User: The target is a DUF3168 domain-containing protein from Desulfovibrio vulgaris.

Target sequence: MNTFDIMDTWAQALVIDAELGALCTTAFGAPLKVFVGLDVAHEPEKKDAPYVCLQPAGDERGPEAEEHRWGIIIYFGVHVQAKPDKTANIVTEPAIVAMERQFAPAVMRVLAGTTCPPVVGEGTTHPAKGGYAERDMVVTVREPNVIGIGSDGWQ

Starting minibinder sequence: SYAEIQRVFSKIERIFRDAGGDADKFLEFAEEEGLYDDVAEIAGANEAEKQEFIDNVKIILERHEGDDIDDTLISFRHLLITFYHRLRR

Backbone model:
Amino acid sequence: MNTFDIMDTWAQALVIDAELGALCTTAFGAPLKVFVGLDVAHEPEKKDAPYVCLQPAGDERGPEAEEHRWGIIIYFGVHVQAKPDKTANIVTEPAIVAMERQFAPAVMRVLAGTTCPPVVGEGTTHPAKGGYAERDMVVTVREPNVIGIGSDGWQ
Amino acid sequence: SYAEIQRVFSKIERIFRDAGGDADKFLEFAEEEGLYDDVAEIAGANEAEKQEFIDNVKIILERHEGDDIDDTLISFRHLLITFYHRLRR
């Protein structure tokens, strides 16, 4: 198993998930788009939102090759038409709320349900502009080295 | 770390806005300000890897010719984040 096997598994899980698909249609008016690999000439843009882009970050073996660790960057993008809401002295940016409370958690729930769930690492949600918000997060996937003692493979 | 990435990206943003979004001015100012050395330092990049970053900056600048400055900056952010995490061990 390598980083692209993991990303292919995640991409398939994301595109078939009915609940995530319904969220994208309801909240953003468009189906989810998934990018596997980020190329500086072909990267996700505002018009591609709602999107997930999966990019290899690097891999390392555990101490003395006891486990594999695959690093993956997840880019999340959303675009909403709503304007900031001003209610009771509270100003709410709707793209940030949609990202943090709906889209990113839904994506992570789908990934957590796969055969290669991520361990969440460092991430940032960037300031919104024009109803567009982007988040990035680095995650790791860990698998014990199956030479000698395999992980439980029946799940 | 997030702090390192944010610090270097803030420098990229300042330099690009100071250049008025002009590709040639950005490349000149980036060299004068030691931007690529700052990028290489936080990522632990060697000279060949630093040159790879520079080459990708040029691709982004060409692709975004005439675009809104903010669109170009989003692409620079993707490049910096990918470069940092790809090289950091």
């Amino acid at each position: 198993m390598n980083t692209f096997d993991i990303m292919d598994t995640w991409a398939q899980a994301l595109v078939i998930d009915a609940e995530l698909g319904a969220l994208c249609t309801t909240a953003f008016g468009a189906p989810l788009k998934v990018f596997v690999g980020l190329d500086v000439a072909h990267e996700p843009e505002k018009k591609d939102a709602p999107y997930v882009c999966l990019q290899p970050a690097g891999d390392e073996r555990g101490p003395e090759a006891e486990e594999h660790r695959w690093g993956i960057i997840i880019y999340f993008g959303v675009h909403v038409q709503a304007k900031p809401d001003k209610t009771a002295n509270i100003v709410t940016e709707p793209a940030i709320v949609a990202m943090e409370r709906q889209f990113a958690p839904a994506v992570m729930r789908v990934l957590a349900g796969t055969t290669c769930p991520p361990v969440v690492g460092e991430g940032t949600t960037h300031p919104a502009k024009g109803g567009y918000a982007e988040r990035d997060m680095v995650v790791t996937v860990r698998e014990p080295n199956v030479i000698g003692i395999g992980s439980d493979g029946w799940q | 770390s997030y702090a390192e990435i944010q610090r270097v990206f803030s420098k990229i943003e300042r330099i690009f806005r100071d250049a008025g979004g002009d590709a040639d001015k950005f490349l000149e100012f980036a060299e004068e300000e030691g931007l690529y050395d700052d990028v290489a330092e936080i990522a632990g990049a060697n000279e060949a890897e630093k040159q790879e970053f520079i080459d990708n900056v040029k691709i982004i600048l060409e692709r975004h010719e005439g675009d809104d400055i903010d669109d170009t900056l989003i692409s620079f952010r993707h490049l910096l984040i990918t470069f940092y995490h790809r090289l950091r061990r």

Advisor: All structures here are computer models, and the effects on binding are predicted from them, not measured.

User: What does Tyr2Leu + Ile59Lys + Asp70Asn do to the binder?

Advisor: Predicted binding is greatly reduced. Originally, Tyr2 rests against target Glu122 and Thr124, Ile59 against target Val40, and Asp70 forms a salt bridge with target Lys129. The mutant cannot be placed reliably, but charging a hydrophobic contact and neutralizing the bridge may both cost something.

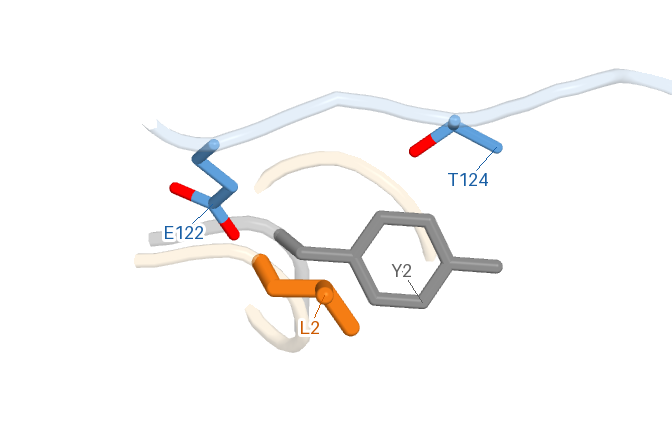
Tyr2Leu overlaid on the earlier pose, with the old side chain gray, the new one orange, and target Glu122 and Thr124 blue. The close-ups each come from a single predicted structure, whose polar contacts are dashed; the discussion ignores those that don't recur across predictions.

User: What about Tyr2Arg + Ile60Thr + Asp70Gln?

Advisor: The modelled interface deteriorates sharply, leaving no dependable arrangement to inspect. Gln70 lacks the charge to pair with target Lys129, and Arg2 gives up an aromatic ring. Ile60 only grazes target Val40 to begin with.

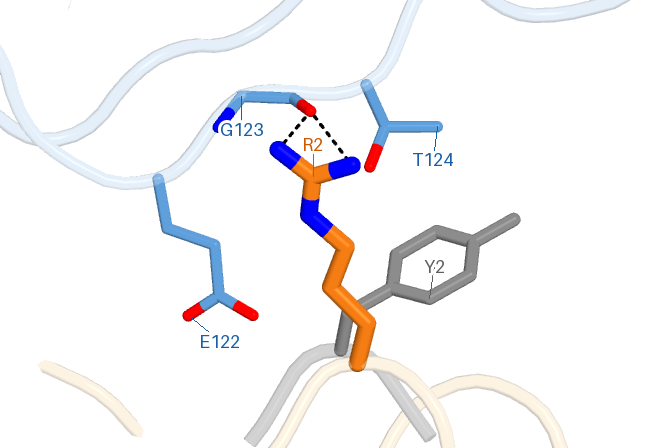
Tyr2Arg beside target Glu122, Gly123 and Thr124.

User: And Tyr2His + Arg63Tyr?

Advisor: This pair is predicted to destabilize the complex. Arg63, on binder helix 4, hydrogen-bonds to the target's Val40 backbone and forms salt bridges with its Glu43 and Glu45. Tyr63 merely lies against target Ala41 and His42. Losing the charge beside this acidic loop probably outweighs the new hydrogen bond from His2 to target Thr124.

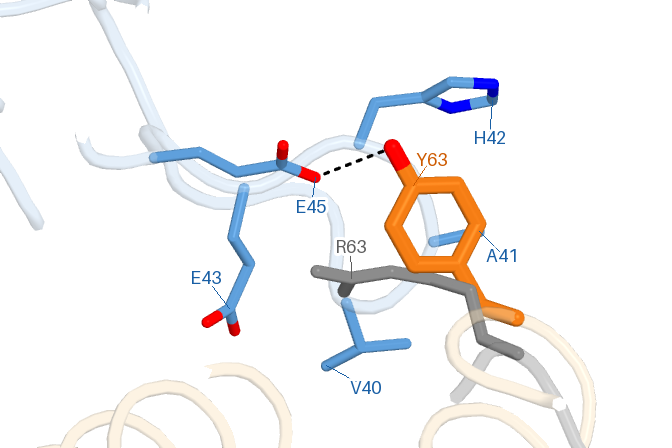
Arg63Tyr with target Val40, Ala41, His42, Glu43 and Glu45.

User: How does Asn56Asp + Ile60Trp fare?

Advisor: Predicted binding is much reduced, and the binder's position becomes uncertain. Both original residues sit by target Val40, a small hydrophobic side chain that may be a poor neighbour for a charge or leave little room for tryptophan.

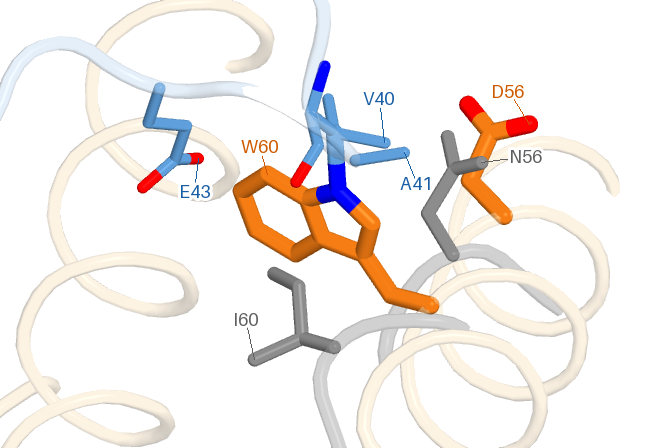
Asn56Asp + Ile60Trp near target Val40, Ala41 and Glu43.

User: What happens with Asn56Ala + Arg63His + Asp70Pro?

Advisor: The complex is predicted to be strongly destabilized, with no trustworthy geometry. The replacements remove the binder's charged partners for target Glu43, Glu45 and Lys129, and proline may also disturb binder helix 5.

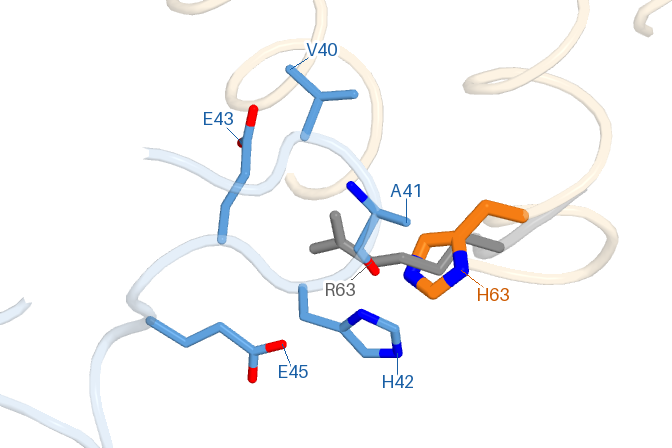
Arg63His alongside target Val40, Glu43 and Glu45.

User: And Arg63His + Arg77Lys + Ile81Gly?

Advisor: The modelled interface deteriorates severely. In the starting design, Arg77 bonds to target His126 and Glu134, while Ile81 leans on target Tyr75 and Asp136. The new contacts are unclear, but glycine has no side chain for packing and tends to weaken helices.

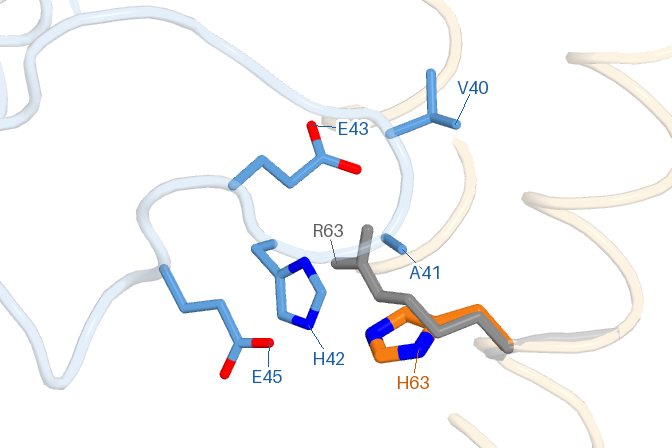
Arg63His superimposed on the earlier pose, near target Val40, Glu43 and Glu45.

User: What does Asp70Gly + His78Arg do?

Advisor: Predicted binding is improved, making this the best design so far. His78, on binder helix 5, touches target Leu38 and Tyr75 and hydrogen-bonds to target Glu43 and Glu134. Arg78 keeps that packing, forms salt bridges with both glutamates, and adds hydrogen bonds to the target's Tyr51, Tyr132 and Pro44 backbone. Gly70 loses the bridge to target Lys129, so arginine's reach and charge are the likelier source of the gain, although the replacements come together.

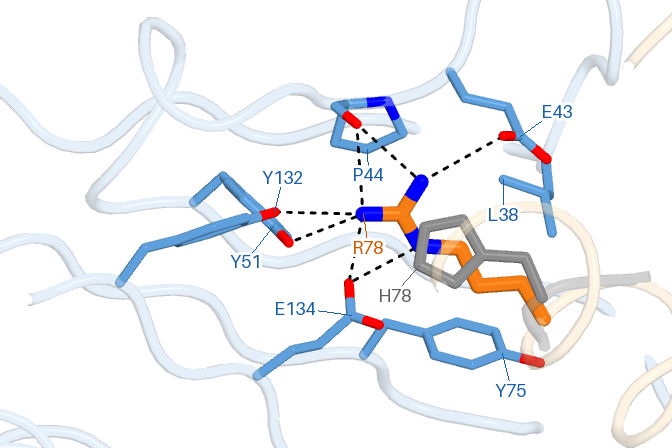
His78Arg among target Leu38, Glu43, Pro44, Tyr51, Tyr75, Tyr132 and Glu134.

User: From that design, what about Arg78Lys + Ile81Met + Arg86Gln?

Advisor: It is predicted to destabilize the complex considerably. Lys78 still pairs with target Glu134 but loses the target's Glu43, Pro44, Tyr51 and Tyr132, suggesting that charge alone cannot replace arginine's branched tip. Met81 also loses packing against target Ile73 and Tyr75. A new hydrogen bond from Gln86 to the target's Pro56 backbone apparently cannot compensate.

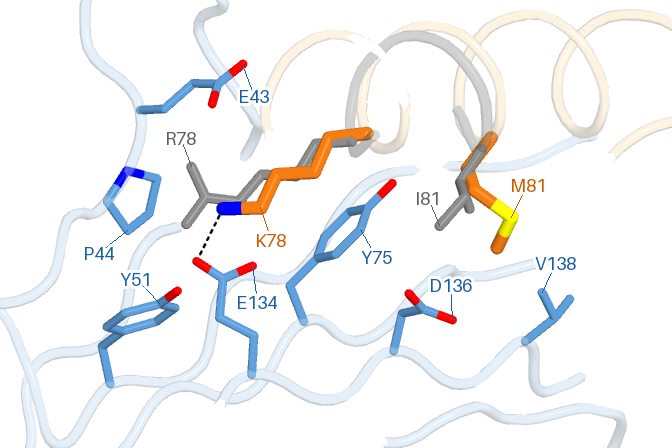
Arg78Lys + Ile81Met with target Glu43, Tyr75, Glu134 and Asp136.

User: And Asn46Ser + Thr82Ser?

Advisor: Predicted binding is essentially unchanged, and neither replacement is kept. Binder loop position 46 has no lasting target contact either way. Ser82 loses threonine's packing against target Gln55 and its hydrogen bond to target Tyr75, so these seem to contribute little.

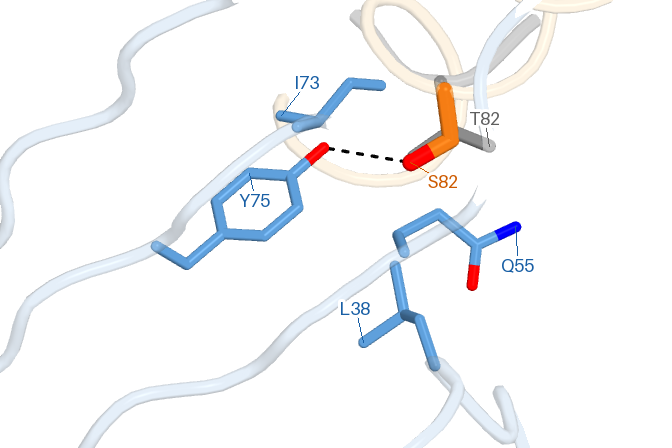
Thr82Ser near target Leu38, Gln55, Ile73 and Tyr75.

User: How about Arg78His + Ile81Val?

Advisor: The modelled interface deteriorates. His78 trades the salt bridges for hydrogen bonds and no longer reaches target Pro44, Tyr51 or Tyr132. The smaller Val81 loses target Ile73, so both replacements may contribute.

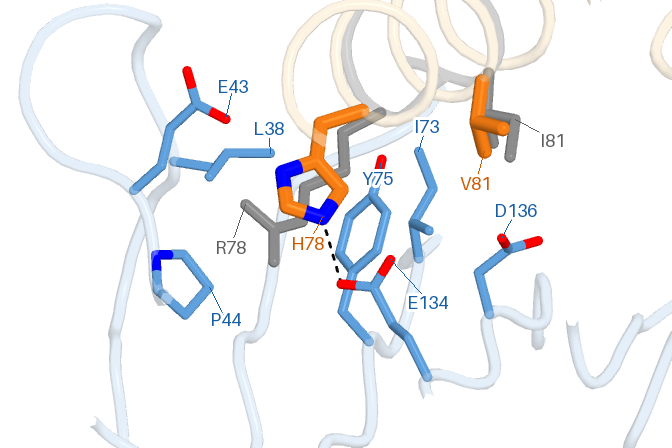
Arg78His + Ile81Val with target Glu43, Pro44, Ile73, Tyr75 and Glu134.

User: What comes of Tyr2Trp + Arg63Met + Asp68Leu?

Advisor: Predicted binding is sharply reduced, and no convincing placement emerges. Arg63 pairs with target Glu43, and the binder's loop residue Asp68 with target Lys129. Hydrophobic replacements can sustain neither salt bridge, which may explain the drop.

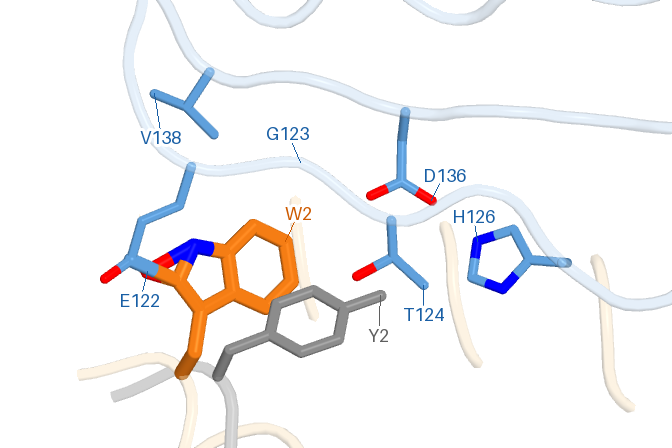
Tyr2Trp near target Glu122, Thr124 and His126.

User: And Tyr2Gln + Phe16Leu + Gly70Asp?

Advisor: This mutant is predicted to stabilize the complex and becomes the best design so far. Gln2, on binder helix 1, keeps the contact with target Glu122 and adds a hydrogen bond to target Thr124. Asp70 restores its salt bridge with target Lys129. Both plausibly help, while contacts reveal no role for binder position 16, which does not steadily engage the target.

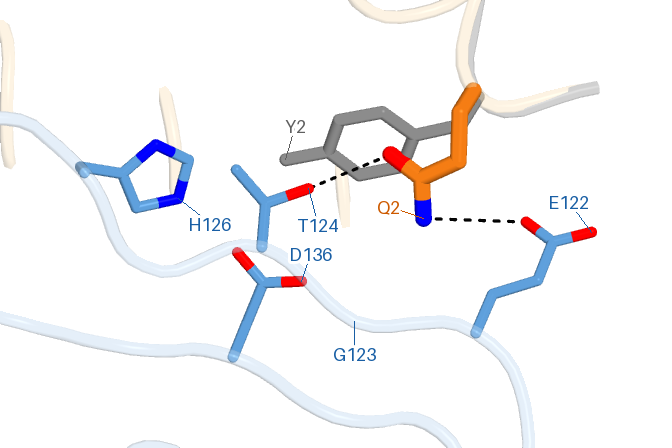
Tyr2Gln beside target Glu122, Thr124 and His126.

User: On that background, what does Asp70Trp + Arg78Ser do?

Advisor: The modelled interface deteriorates drastically, and the binding mode is unresolved. Tryptophan cannot form the salt bridge with target Lys129, and serine is presumably too short to span target Glu43 and Glu134.

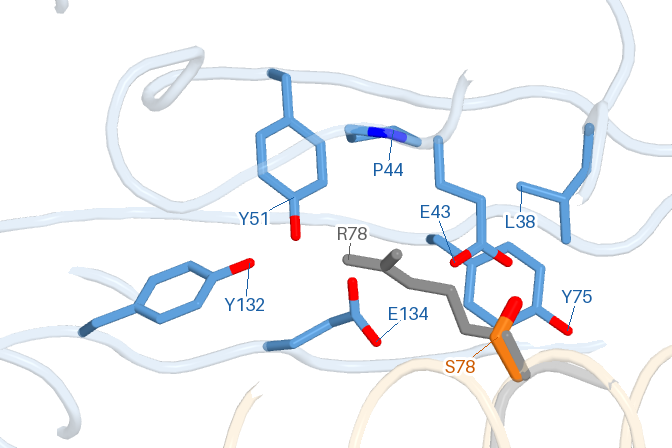
Arg78Ser laid over the earlier pose, among target Glu43, Tyr51, Tyr75, Tyr132 and Glu134.

User: What about Arg63Val + Leu79Val?

Advisor: Predicted binding is reduced. Val63 still touches target Ala41 but loses the bonds to the target's Glu43 and Val40 backbone, and binder Arg78 packs less against target Glu134. Val79 sits more closely against target Val40 than leucine does, seemingly too small a gain to offset this.

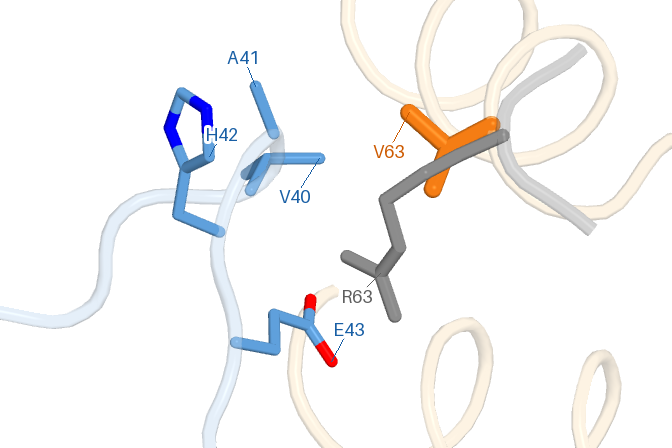
Arg63Val with target Val40, Ala41, His42 and Glu43.

User: How does Ser75Asn + Arg78Tyr + His85Asn fare?

Advisor: A large destabilization is predicted, with no reliable docking. Besides removing binder Arg78, the mutant alters binder Ser75, which hydrogen-bonds to target Glu43, and His85, which rests on target Ile73 and Val138. Their shares cannot be separated.

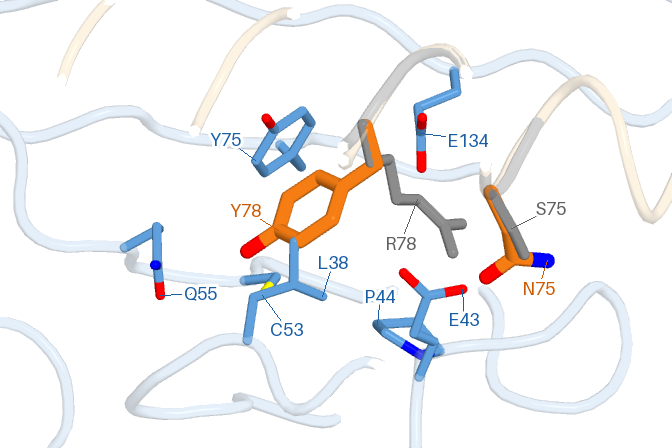
Ser75Asn + Arg78Tyr overlaid on the earlier pose, near target Glu43, Tyr75 and Glu134.

User: And Arg78His + Thr82Asp?

Advisor: Predicted binding is greatly reduced. His78 again forfeits arginine's salt bridges and several hydrogen bonds. Asp82 gains a hydrogen bond to target Gln55 but puts a charge against the target's hydrophobic Leu38, which may add a penalty.

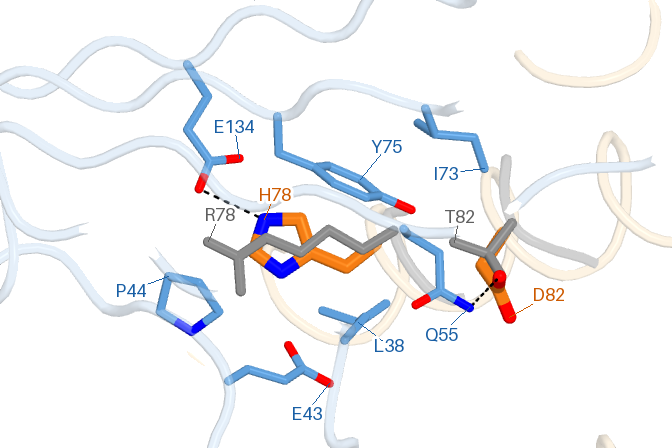
Arg78His + Thr82Asp with target Leu38, Glu43, Gln55, Tyr75 and Glu134.

User: What happens with Ile60Val + Arg63Lys + Arg77Asn?

Advisor: The modelled interface deteriorates substantially. Lys63 keeps the salt bridge to target Glu43 but not the hydrogen bond to target Val40, where binder positions 56 and 60 also lose their packing. Asn77 still hydrogen-bonds to target His126 but cannot form the bridge to target Glu134. These losses probably add up.

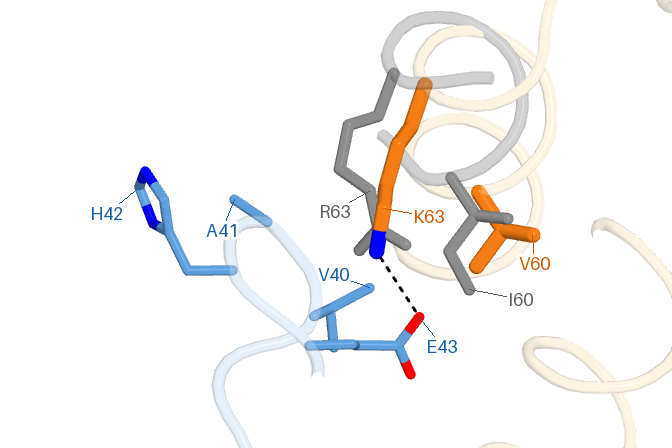
Ile60Val + Arg63Lys beside target Val40, Ala41, His42 and Glu43.

User: Which design is best overall, and what does this target want from a binder?

Advisor: The best carries Tyr2Gln + Phe16Leu + His78Arg, with the original Asp70 restored. Its interface is modelled with confidence, and predicted binding is greatly improved over the start.

Final sequence: SQAEIQRVFSKIERILRDAGGDADKFLEFAEEEGLYDDVAEIAGANEAEKQEFIDNVKIILERHEGDDIDDTLISFRRLLITFYHRLRR

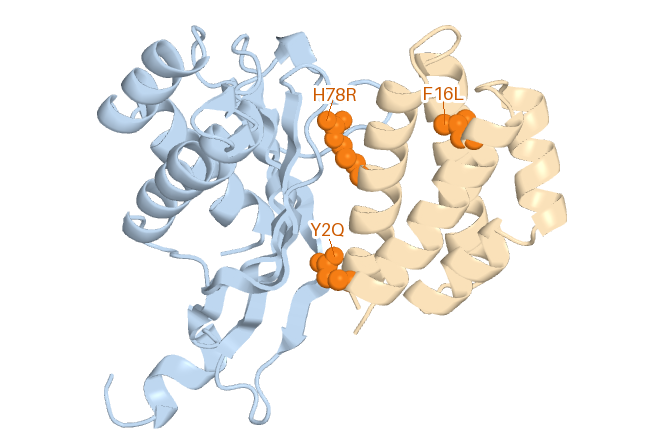
The whole final complex, with the target pale blue, the binder pale orange, and side chains that differ from the start as orange spheres.

The predictions favor arginines facing the target's acidic residues. Binder Arg78 links target Glu43 and Glu134 while bonding to nearby tyrosines, Arg63 holds the target's Val40 backbone and Glu43, and Arg77 engages target His126 and Glu134.

Around these, the favored binder has aspartate at 70 for target Lys129 and glutamine at 2 for target Thr124. Its Asn56, Ile59 and Ile60 surround target Val40, while its Ile81 and His85 cover the target strands around Ile73. Binder position 82 appears to accept either threonine or serine.

The predictions disfavor exchanging those arginines for neutral residues or even lysine, and placing new charges against target Val40 or Leu38 without a partner to pair with. Every mutant combines replacements, so these preferences for individual positions remain inferences.